# Designing a minibinder against an AlpA family regulator

The target was an AlpA family transcriptional regulator from Chelatococcus asaccharovorans, or possibly one domain of it.

Target sequence: MPRTGLVRLKQILAPTGPLPLSKSTFWAKVKTGEFPQPVRLGGTTAWRAEEIWELINKRNPPTKTKR

Starting binder, 80 residues: SEEEEFSEEGEEAEINIYYLIWRIHQLKKSGEASEEFLRNLVQILKTLVQEFSEKYPDNPEVARELNRELYEVIYEVFFN

Predicted complex (target, then binder):
């Protein structure tokens, strides 16, 4: 997934993207404000890549959990 | 390619429906839209969900999820 610009849902969600969530779960979290709101560009719905990366890093921190 | 293109058309239609669902929730929450305007948007949403179900019957689970979201929107607009 690009680090800047706009990304579409297919580029965000698994299997083609890095976020292992269903479409319905993603949209539910957009509705509640937990996830970034979409932008509209020429009839296409997209998200800012930077905001999606911030979300991914927050939910899946780069450090391993200790046991 | 044709399989990929067909899937992409269905995905765009699904995303547009989810976008409208999101938009209706935002307008209800903000209080800026009249109930009549929200009801009109809900009617448009109902039509889009029905058309999606008819045009993309191969994925009935998606249609079921969109109908669930539609019922949630109806509840929020009319009961909350």
């Amino acid at each position: 997934m690009p680090r800047t610009g706009l990304v579409r849902l297919k580029q965000i969600l698994a299997p083609t993207g890095p976020l292992p969530l269903s479409k319905s779960t993603f949209w539910a979290k957009v509705k509640t404000g937990e996830f970034p709101q979409p932008v509209r560009l020429g009839g296409t719905t997209a998200w800012r890549a930077e905001e999606i990366w911030e979300l991914i890093n927050k939910r899946n921190p780069p450090t391993k959990t200790k046991r | 390619s044709e399989e990929e293109e067909f899937s992409e058309e269905g995905e765009e239609a699904e995303i547009n429906i989810y976008y409208l669902i999101w938009r209706i929730h935002q307008l209800k929450k903000s209080g800026e839209a009249s109930e009549e305007f929200l009801r009109n948007l809900v009617q448009i949403l109902k039509t889009l969900v029905q058309e999606f179900s008819e045009k993309y019957p191969d994925n009935p689970e998606v249609a079921r999820e969109l109908n669930r979201e539609l019922y949630e929107v109806i509840y929020e607009v009319f009961f909350n």

The target's site combined basic residues (Arg8, Lys10, Lys23, Lys31, Arg40), nonpolar ones (Leu9, Trp27, Val30, Pro38) and polar groups on Ser24, Gln37, Thr44, Thr45 and the Gly43 backbone. The binder faced it with helices 1 and 3.

Each trial made one or two replacements in the parent, the best design up to that point, and was ranked against it. All structures and outcomes here came from computation, not from experiment.

Trial 1. Tyr18Ile and Glu72Gln replaced a helix 1 ring that lay against target Trp27 and a helix 3 acid that paired with target Lys31. The variant ranked lower than the parent. It could not be placed reliably on the target, and either replacement may have been responsible.

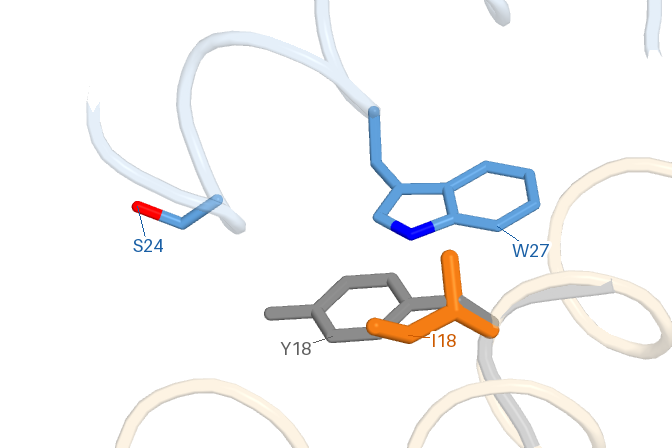
Tyr18Ile is overlaid on the parent's pose, with the old side chain gray, the new one orange, and target Ser24 and Trp27 blue. Here and below, any dashes link polar atoms that lie close in one sampled model; the text goes by what most predictions agree on, which may be fewer bonds.

Trial 2. Glu72Trp alone exchanged the salt-bridge partner of target Lys31 for a large aromatic group. This design also ranked lower. No dependable binding mode emerged, perhaps because a bulky, uncharged ring suited the surroundings of the lysine poorly.

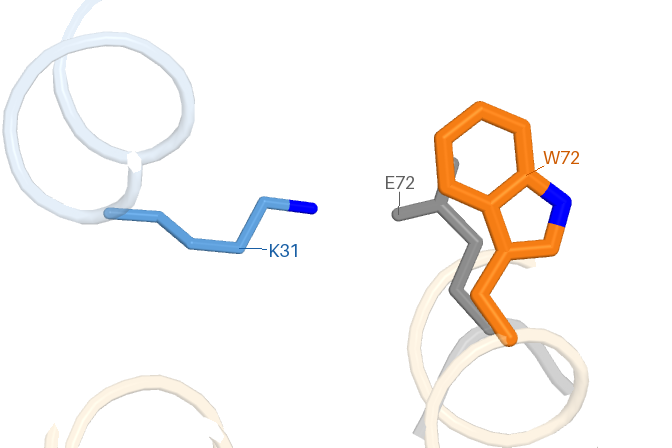
Glu72Trp is overlaid on the parent's pose beside target Lys31.

Trial 3. Ile15Asp changed a helix 1 residue that rested on target Leu9 and Thr45, while Val49Ile changed a helix 2 residue with no persistent target contact. The pair ranked higher and became the parent. Asp15 formed salt bridges with target Arg8 and Lys23, a plausible source of the gain, although the replacements were not separated. Binder Asn16 gained hydrogen bonds to target Thr45 and the Gly43 backbone, and binder Glu12 traded its bridge to target Arg8 for a hydrogen bond to Thr44. Binder Glu72 lost its bridge to target Lys31, which was therefore apparently dispensable.

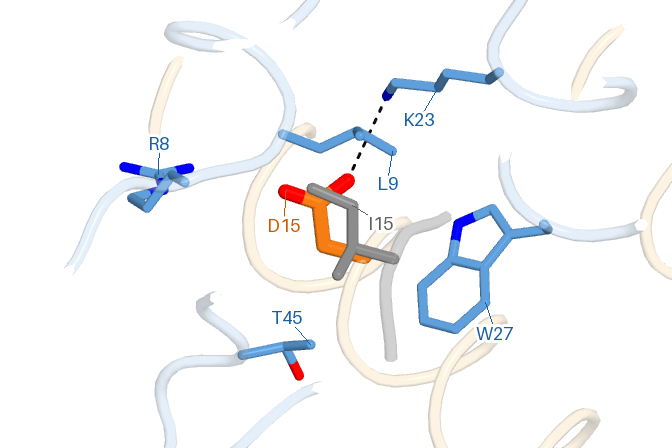
Ile15Asp is shown among target Arg8, Leu9, Lys23, Trp27 and Thr45.

Trial 4. Glu8Gln and Glu14Trp removed two helix 1 acids, the first grazing target Arg8 and the second paired with target Lys23. The ranking was essentially unchanged, and the parent was kept. Gln8 still grazed Arg8, and binder Trp22 lost contact with target Lys31. Trp14 lay against Lys23, so packing may have made up for the missing salt bridge.

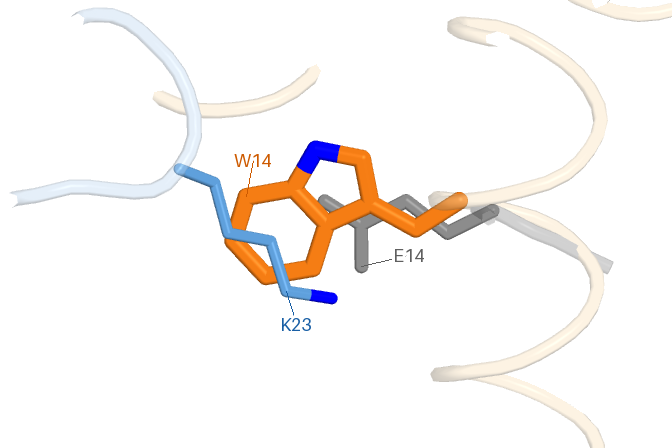
Glu14Trp is shown beside target Lys23.

Trial 5. Tyr18Ile, now on its own, replaced the ring that met target Trp27. The result ranked far lower. The complex had no trustworthy predicted arrangement, suggesting that a short, branched side chain could not stand in for a broad aromatic surface.

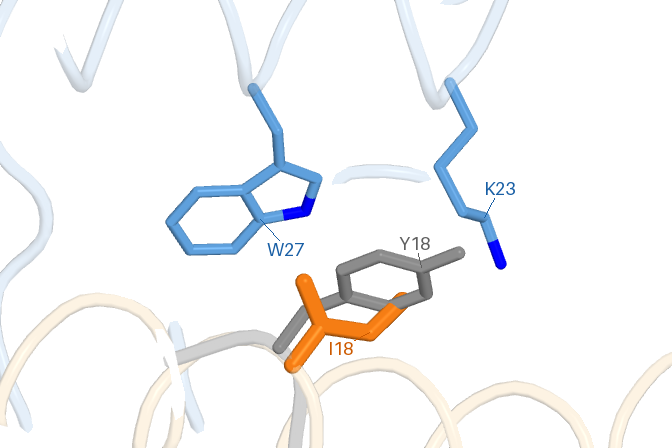
Tyr18Ile is shown with target Lys23 and Trp27.

Trial 6. Glu65Tyr altered a helix 3 residue that only brushed target Ser24. It ranked lower than the parent. Tyr65 found no lasting contact, binder Asn16 lost its bonds to target Gly43 and Thr45, and binder Trp22 left target Lys31. The larger side chain may have shifted how the binder sat.

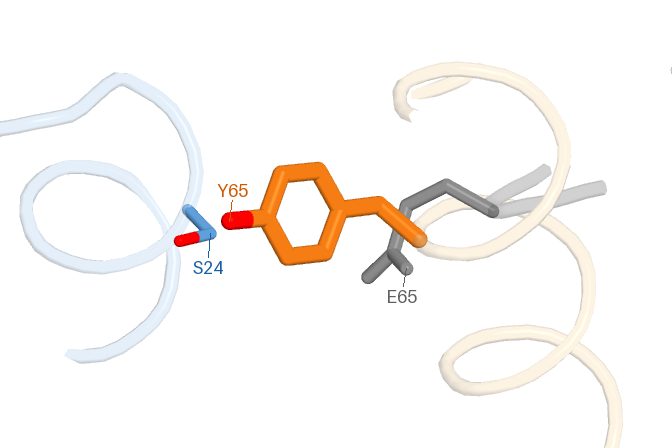
Glu65Tyr is shown near target Ser24.

Trial 7. Tyr19Met replaced a helix 1 ring nestled against target Trp27, Pro38, Arg40 and Thr45. The methionine variant ranked lower. Its position on the target was uncertain, and a slim, flexible chain probably could not fill the space as the ring had.

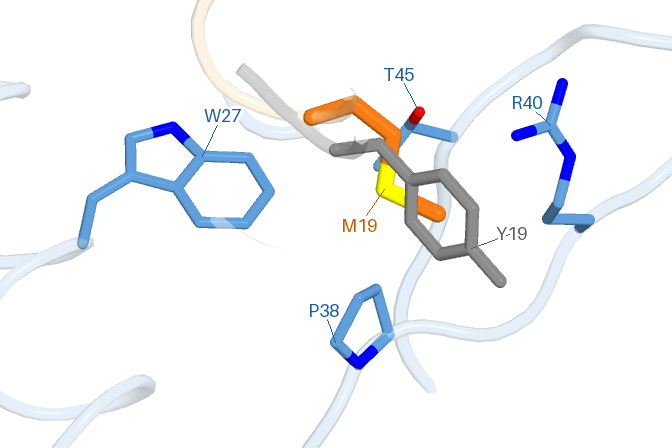
Tyr19Met is shown among target Trp27, Pro38, Arg40 and Thr45.

Trial 8. Trp22Glu put an acid in place of the helix 1 indole that covered target Trp27, Val30, Lys31, Gln37 and Pro38. The design ranked lower, and no convincing complex was predicted. The replacement likely gave up broad packing while bringing a charge to a largely nonpolar patch.

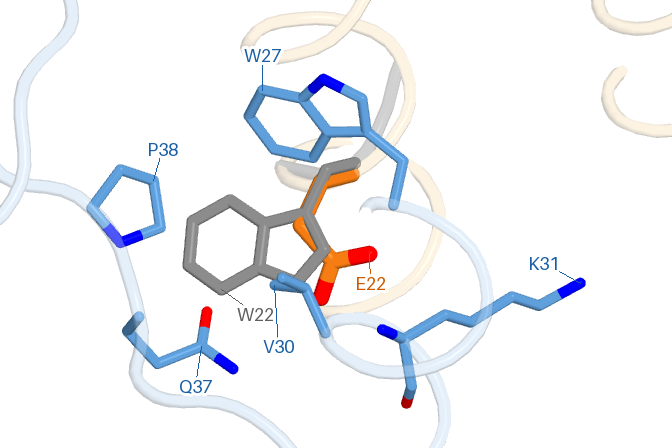
Trp22Glu is shown with target Trp27, Val30, Lys31, Gln37 and Pro38.

Trial 9. Glu11Lys and Glu14Gly replaced helix 1 acids that formed salt bridges with target Lys10 and Lys23, respectively. Together they ranked far lower, leaving no reliable model of the contacts. Lysine may have been repelled by the basic patch, and glycine may have loosened the helix as well as removing a contact. Their shares could not be separated.

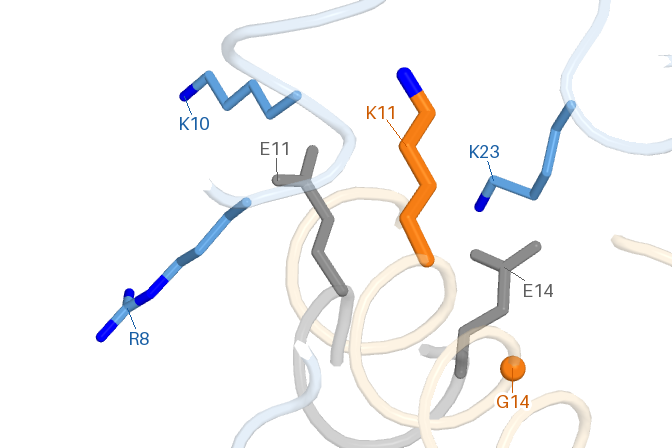
Glu11Lys and Glu14Gly are shown with target Arg8, Lys10 and Lys23.

Trial 10. Glu11Asp shortened the acid that leaned on and paired with target Lys10, and Glu65Gln neutralized the one skimming target Ser24. This variant ranked higher, and both replacements were carried forward. Asp11 bridged to target Lys10 and Lys23, while Gln65 settled against Ser24. Either the added charge pairing or the closer helix 3 contact could have helped.

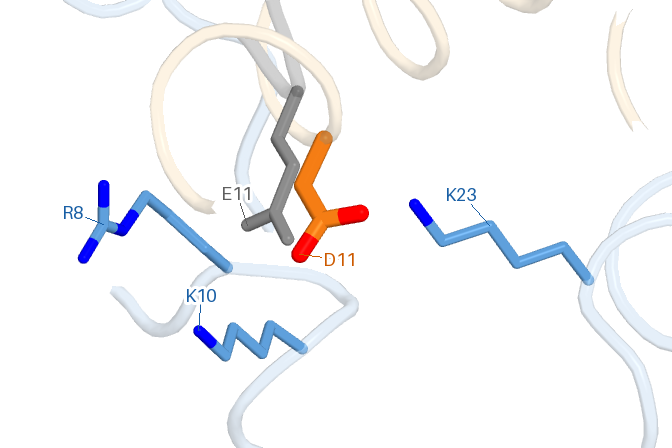
Glu11Asp is shown with target Arg8, Lys10 and Lys23.

Trial 11. Asn16Asp changed the helix 1 amide that hydrogen-bonded to target Arg40, Thr45 and the Gly43 backbone, and Phe37Glu changed a helix 2 residue without a stable target contact. The combination ranked lower. Asp16 formed a salt bridge with Arg40 but lost the other bonds, plausibly because a carboxylate cannot donate hydrogen bonds. Binder Asp11 lost its bridge to target Lys10, and binder Glu12 switched from target Thr44 to Arg8. Phe37Glu might also have disturbed the binder's fold.

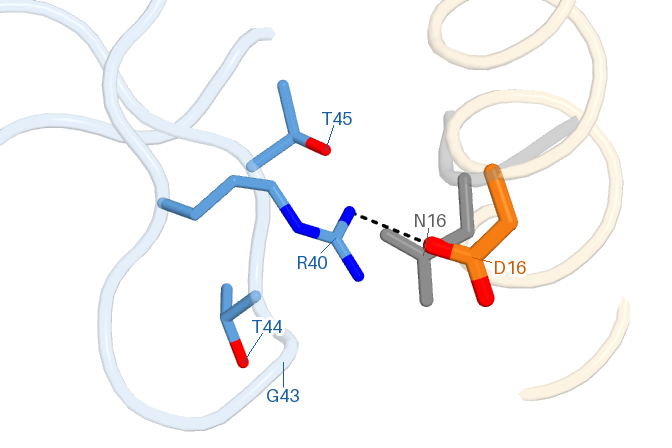
Asn16Asp is shown with target Arg40, Gly43, Thr44 and Thr45.

Trial 12. Glu8Gln removed an acid that by now paired with target Arg8, and Tyr18His shrank the ring lying on target Ser24 and Trp27. The parent ranked higher than this variant. Gln8 made only glancing contact with target Arg8 and Lys10, and His18 kept Trp27 but not Ser24. Either loss could have mattered.

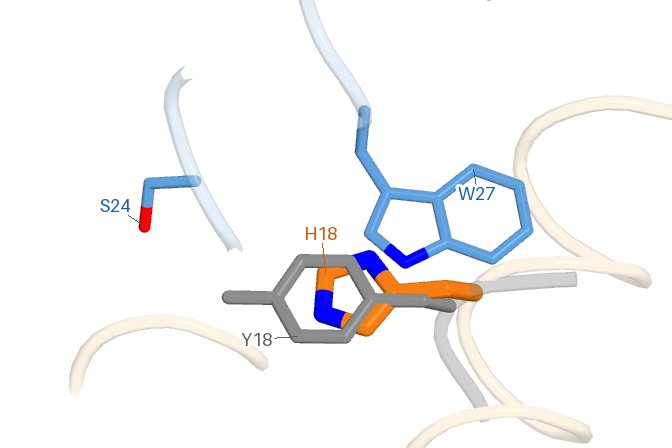
Tyr18His is shown beside target Ser24 and Trp27.

Trial 13. Tyr18Leu placed an aliphatic side chain where the same ring met target Ser24 and Trp27. It ranked lower. Leu18 still touched Trp27 and reached target Lys23 instead of Ser24, so nonpolar contact alone seemed insufficient to match the shape and reach of tyrosine.

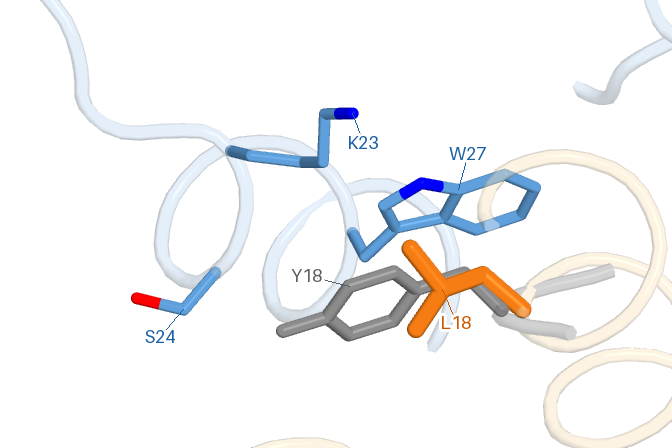
Tyr18Leu is shown with target Lys23, Ser24 and Trp27.

Trial 14. Asp15Asn swapped an acid, then bridged to target Lys23, for an amide of similar size. The design ranked far lower. Asn15 only skimmed target Leu9, Lys23, Trp27 and Thr45. Binder Asp11 also lost its bridge to target Lys10, and binder Asn16 its bond to Thr45. With shape nearly preserved, the missing negative charge was the likely cause.

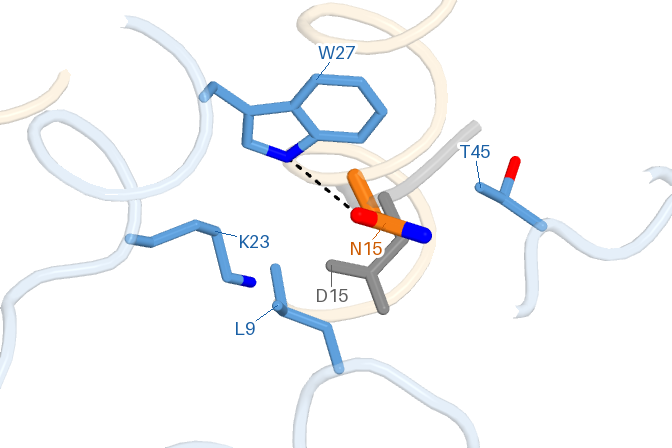
Asp15Asn is shown among target Leu9, Lys23, Trp27 and Thr45.

Trial 15. Gln65Leu and Glu69Asp changed two helix 3 residues, the first resting on target Ser24 and the second just reaching it. This pair ranked far lower than the parent. Neither new side chain held a target contact. Leucine may have been a poor neighbor for the serine hydroxyl, but these small contact losses did not explain the size of the drop.

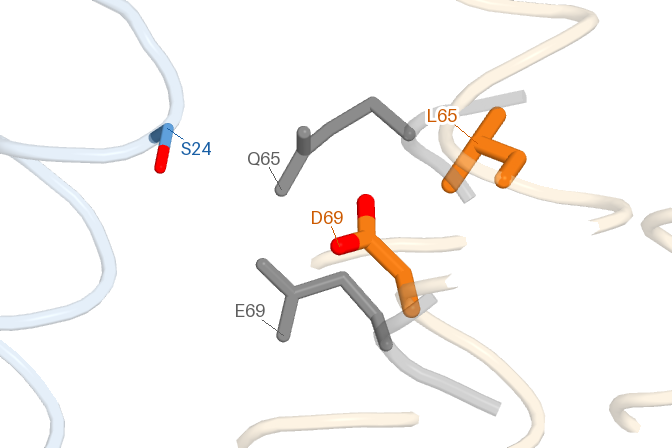
Gln65Leu and Glu69Asp are shown near target Ser24.

Trial 16. Glu12Arg reversed the charge of a helix 1 residue hydrogen-bonded to target Thr44. The variant ranked higher and became the parent. Arg12 kept that bond and lay against target Arg8 despite their like charges. Binder Glu8 gained a bridge to target Lys10, while binder Asp11 moved its bridge from Lys10 to Arg8 and packed against Lys10 instead. The new packing and rearranged charge pairs may have outweighed the repulsion.

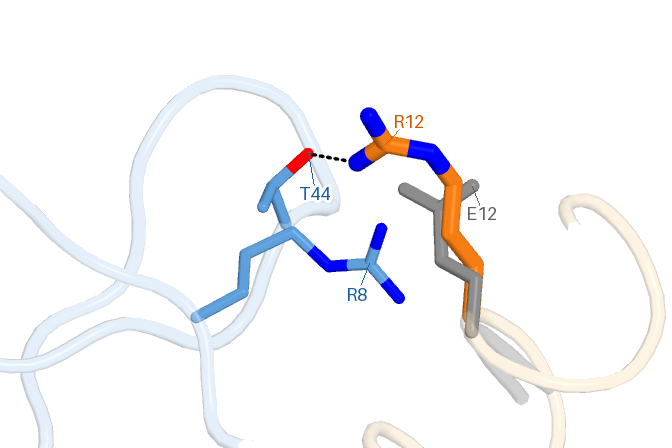
Glu12Arg is shown with target Arg8 and Thr44.

Trial 17. Asn16Asp again replaced the amide bonded to target Arg40, Thr45 and the Gly43 backbone, this time with Leu45Ala at a helix 2 position lacking any regular target contact. The result ranked far lower. Asp16 was left with only a salt bridge to Arg40. Lost hydrogen bonds probably contributed, though the smaller alanine may also have weakened packing within the binder.

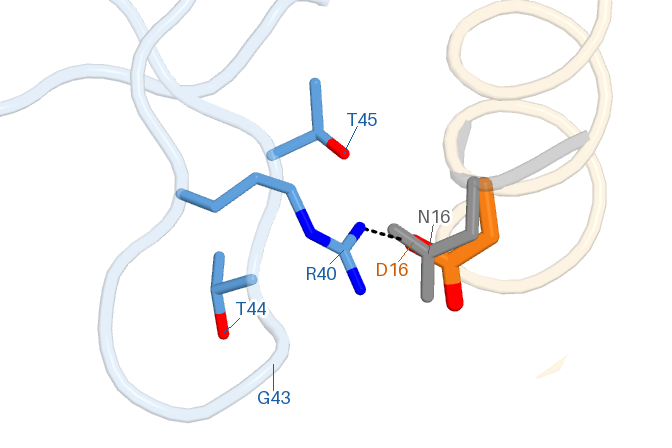
Asn16Asp is shown beside target Arg40, Gly43, Thr44 and Thr45.

The best design overall came from trial 16 and carried Glu11Asp, Glu12Arg, Ile15Asp, Val49Ile and Glu65Gln. It ranked far higher than the start, and its interface was predicted with confidence.

Final sequence: SEEEEFSEEGDRAEDNIYYLIWRIHQLKKSGEASEEFLRNLVQILKTLIQEFSEKYPDNPEVARQLNRELYEVIYEVFFN

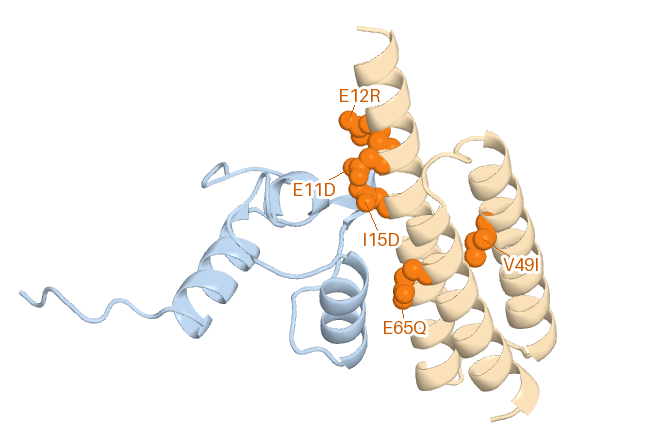
The final complex is shown with the target pale blue, the binder pale orange, and side chains that differ from the start as orange spheres.

The predictions favored a binder whose helix 1 offered aromatic rings to the surface around target Trp27 and acids to target Arg8, Lys10 and Lys23. Binder Tyr18, Tyr19 and Trp22 supplied the rings, and every variant replacing one ranked lower. Among the binder's acids, Asp15 had the clearest support, with Glu8, Asp11 and Glu14 completing the network, although a variant with tryptophan at 14 held its rank. More negative charge was not always preferred, since position 12 did better with arginine.

At the polar margins, the predictions favored neutral amides: binder Asn16 for target Arg40, Gly43 and Thr45, and binder Gln65 for target Ser24, though both preferences rested on paired replacements. Binder His25 and Glu76 met target Lys31 but were never varied. For predicted binding, the changes to avoid were shrinking or removing the three aromatic side chains, neutralizing Asp15 and putting bulky aromatics at 65 or 72. With less certainty, they also included aspartate at 16, lysine at 11 with glycine at 14, and leucine at 65 with aspartate at 69.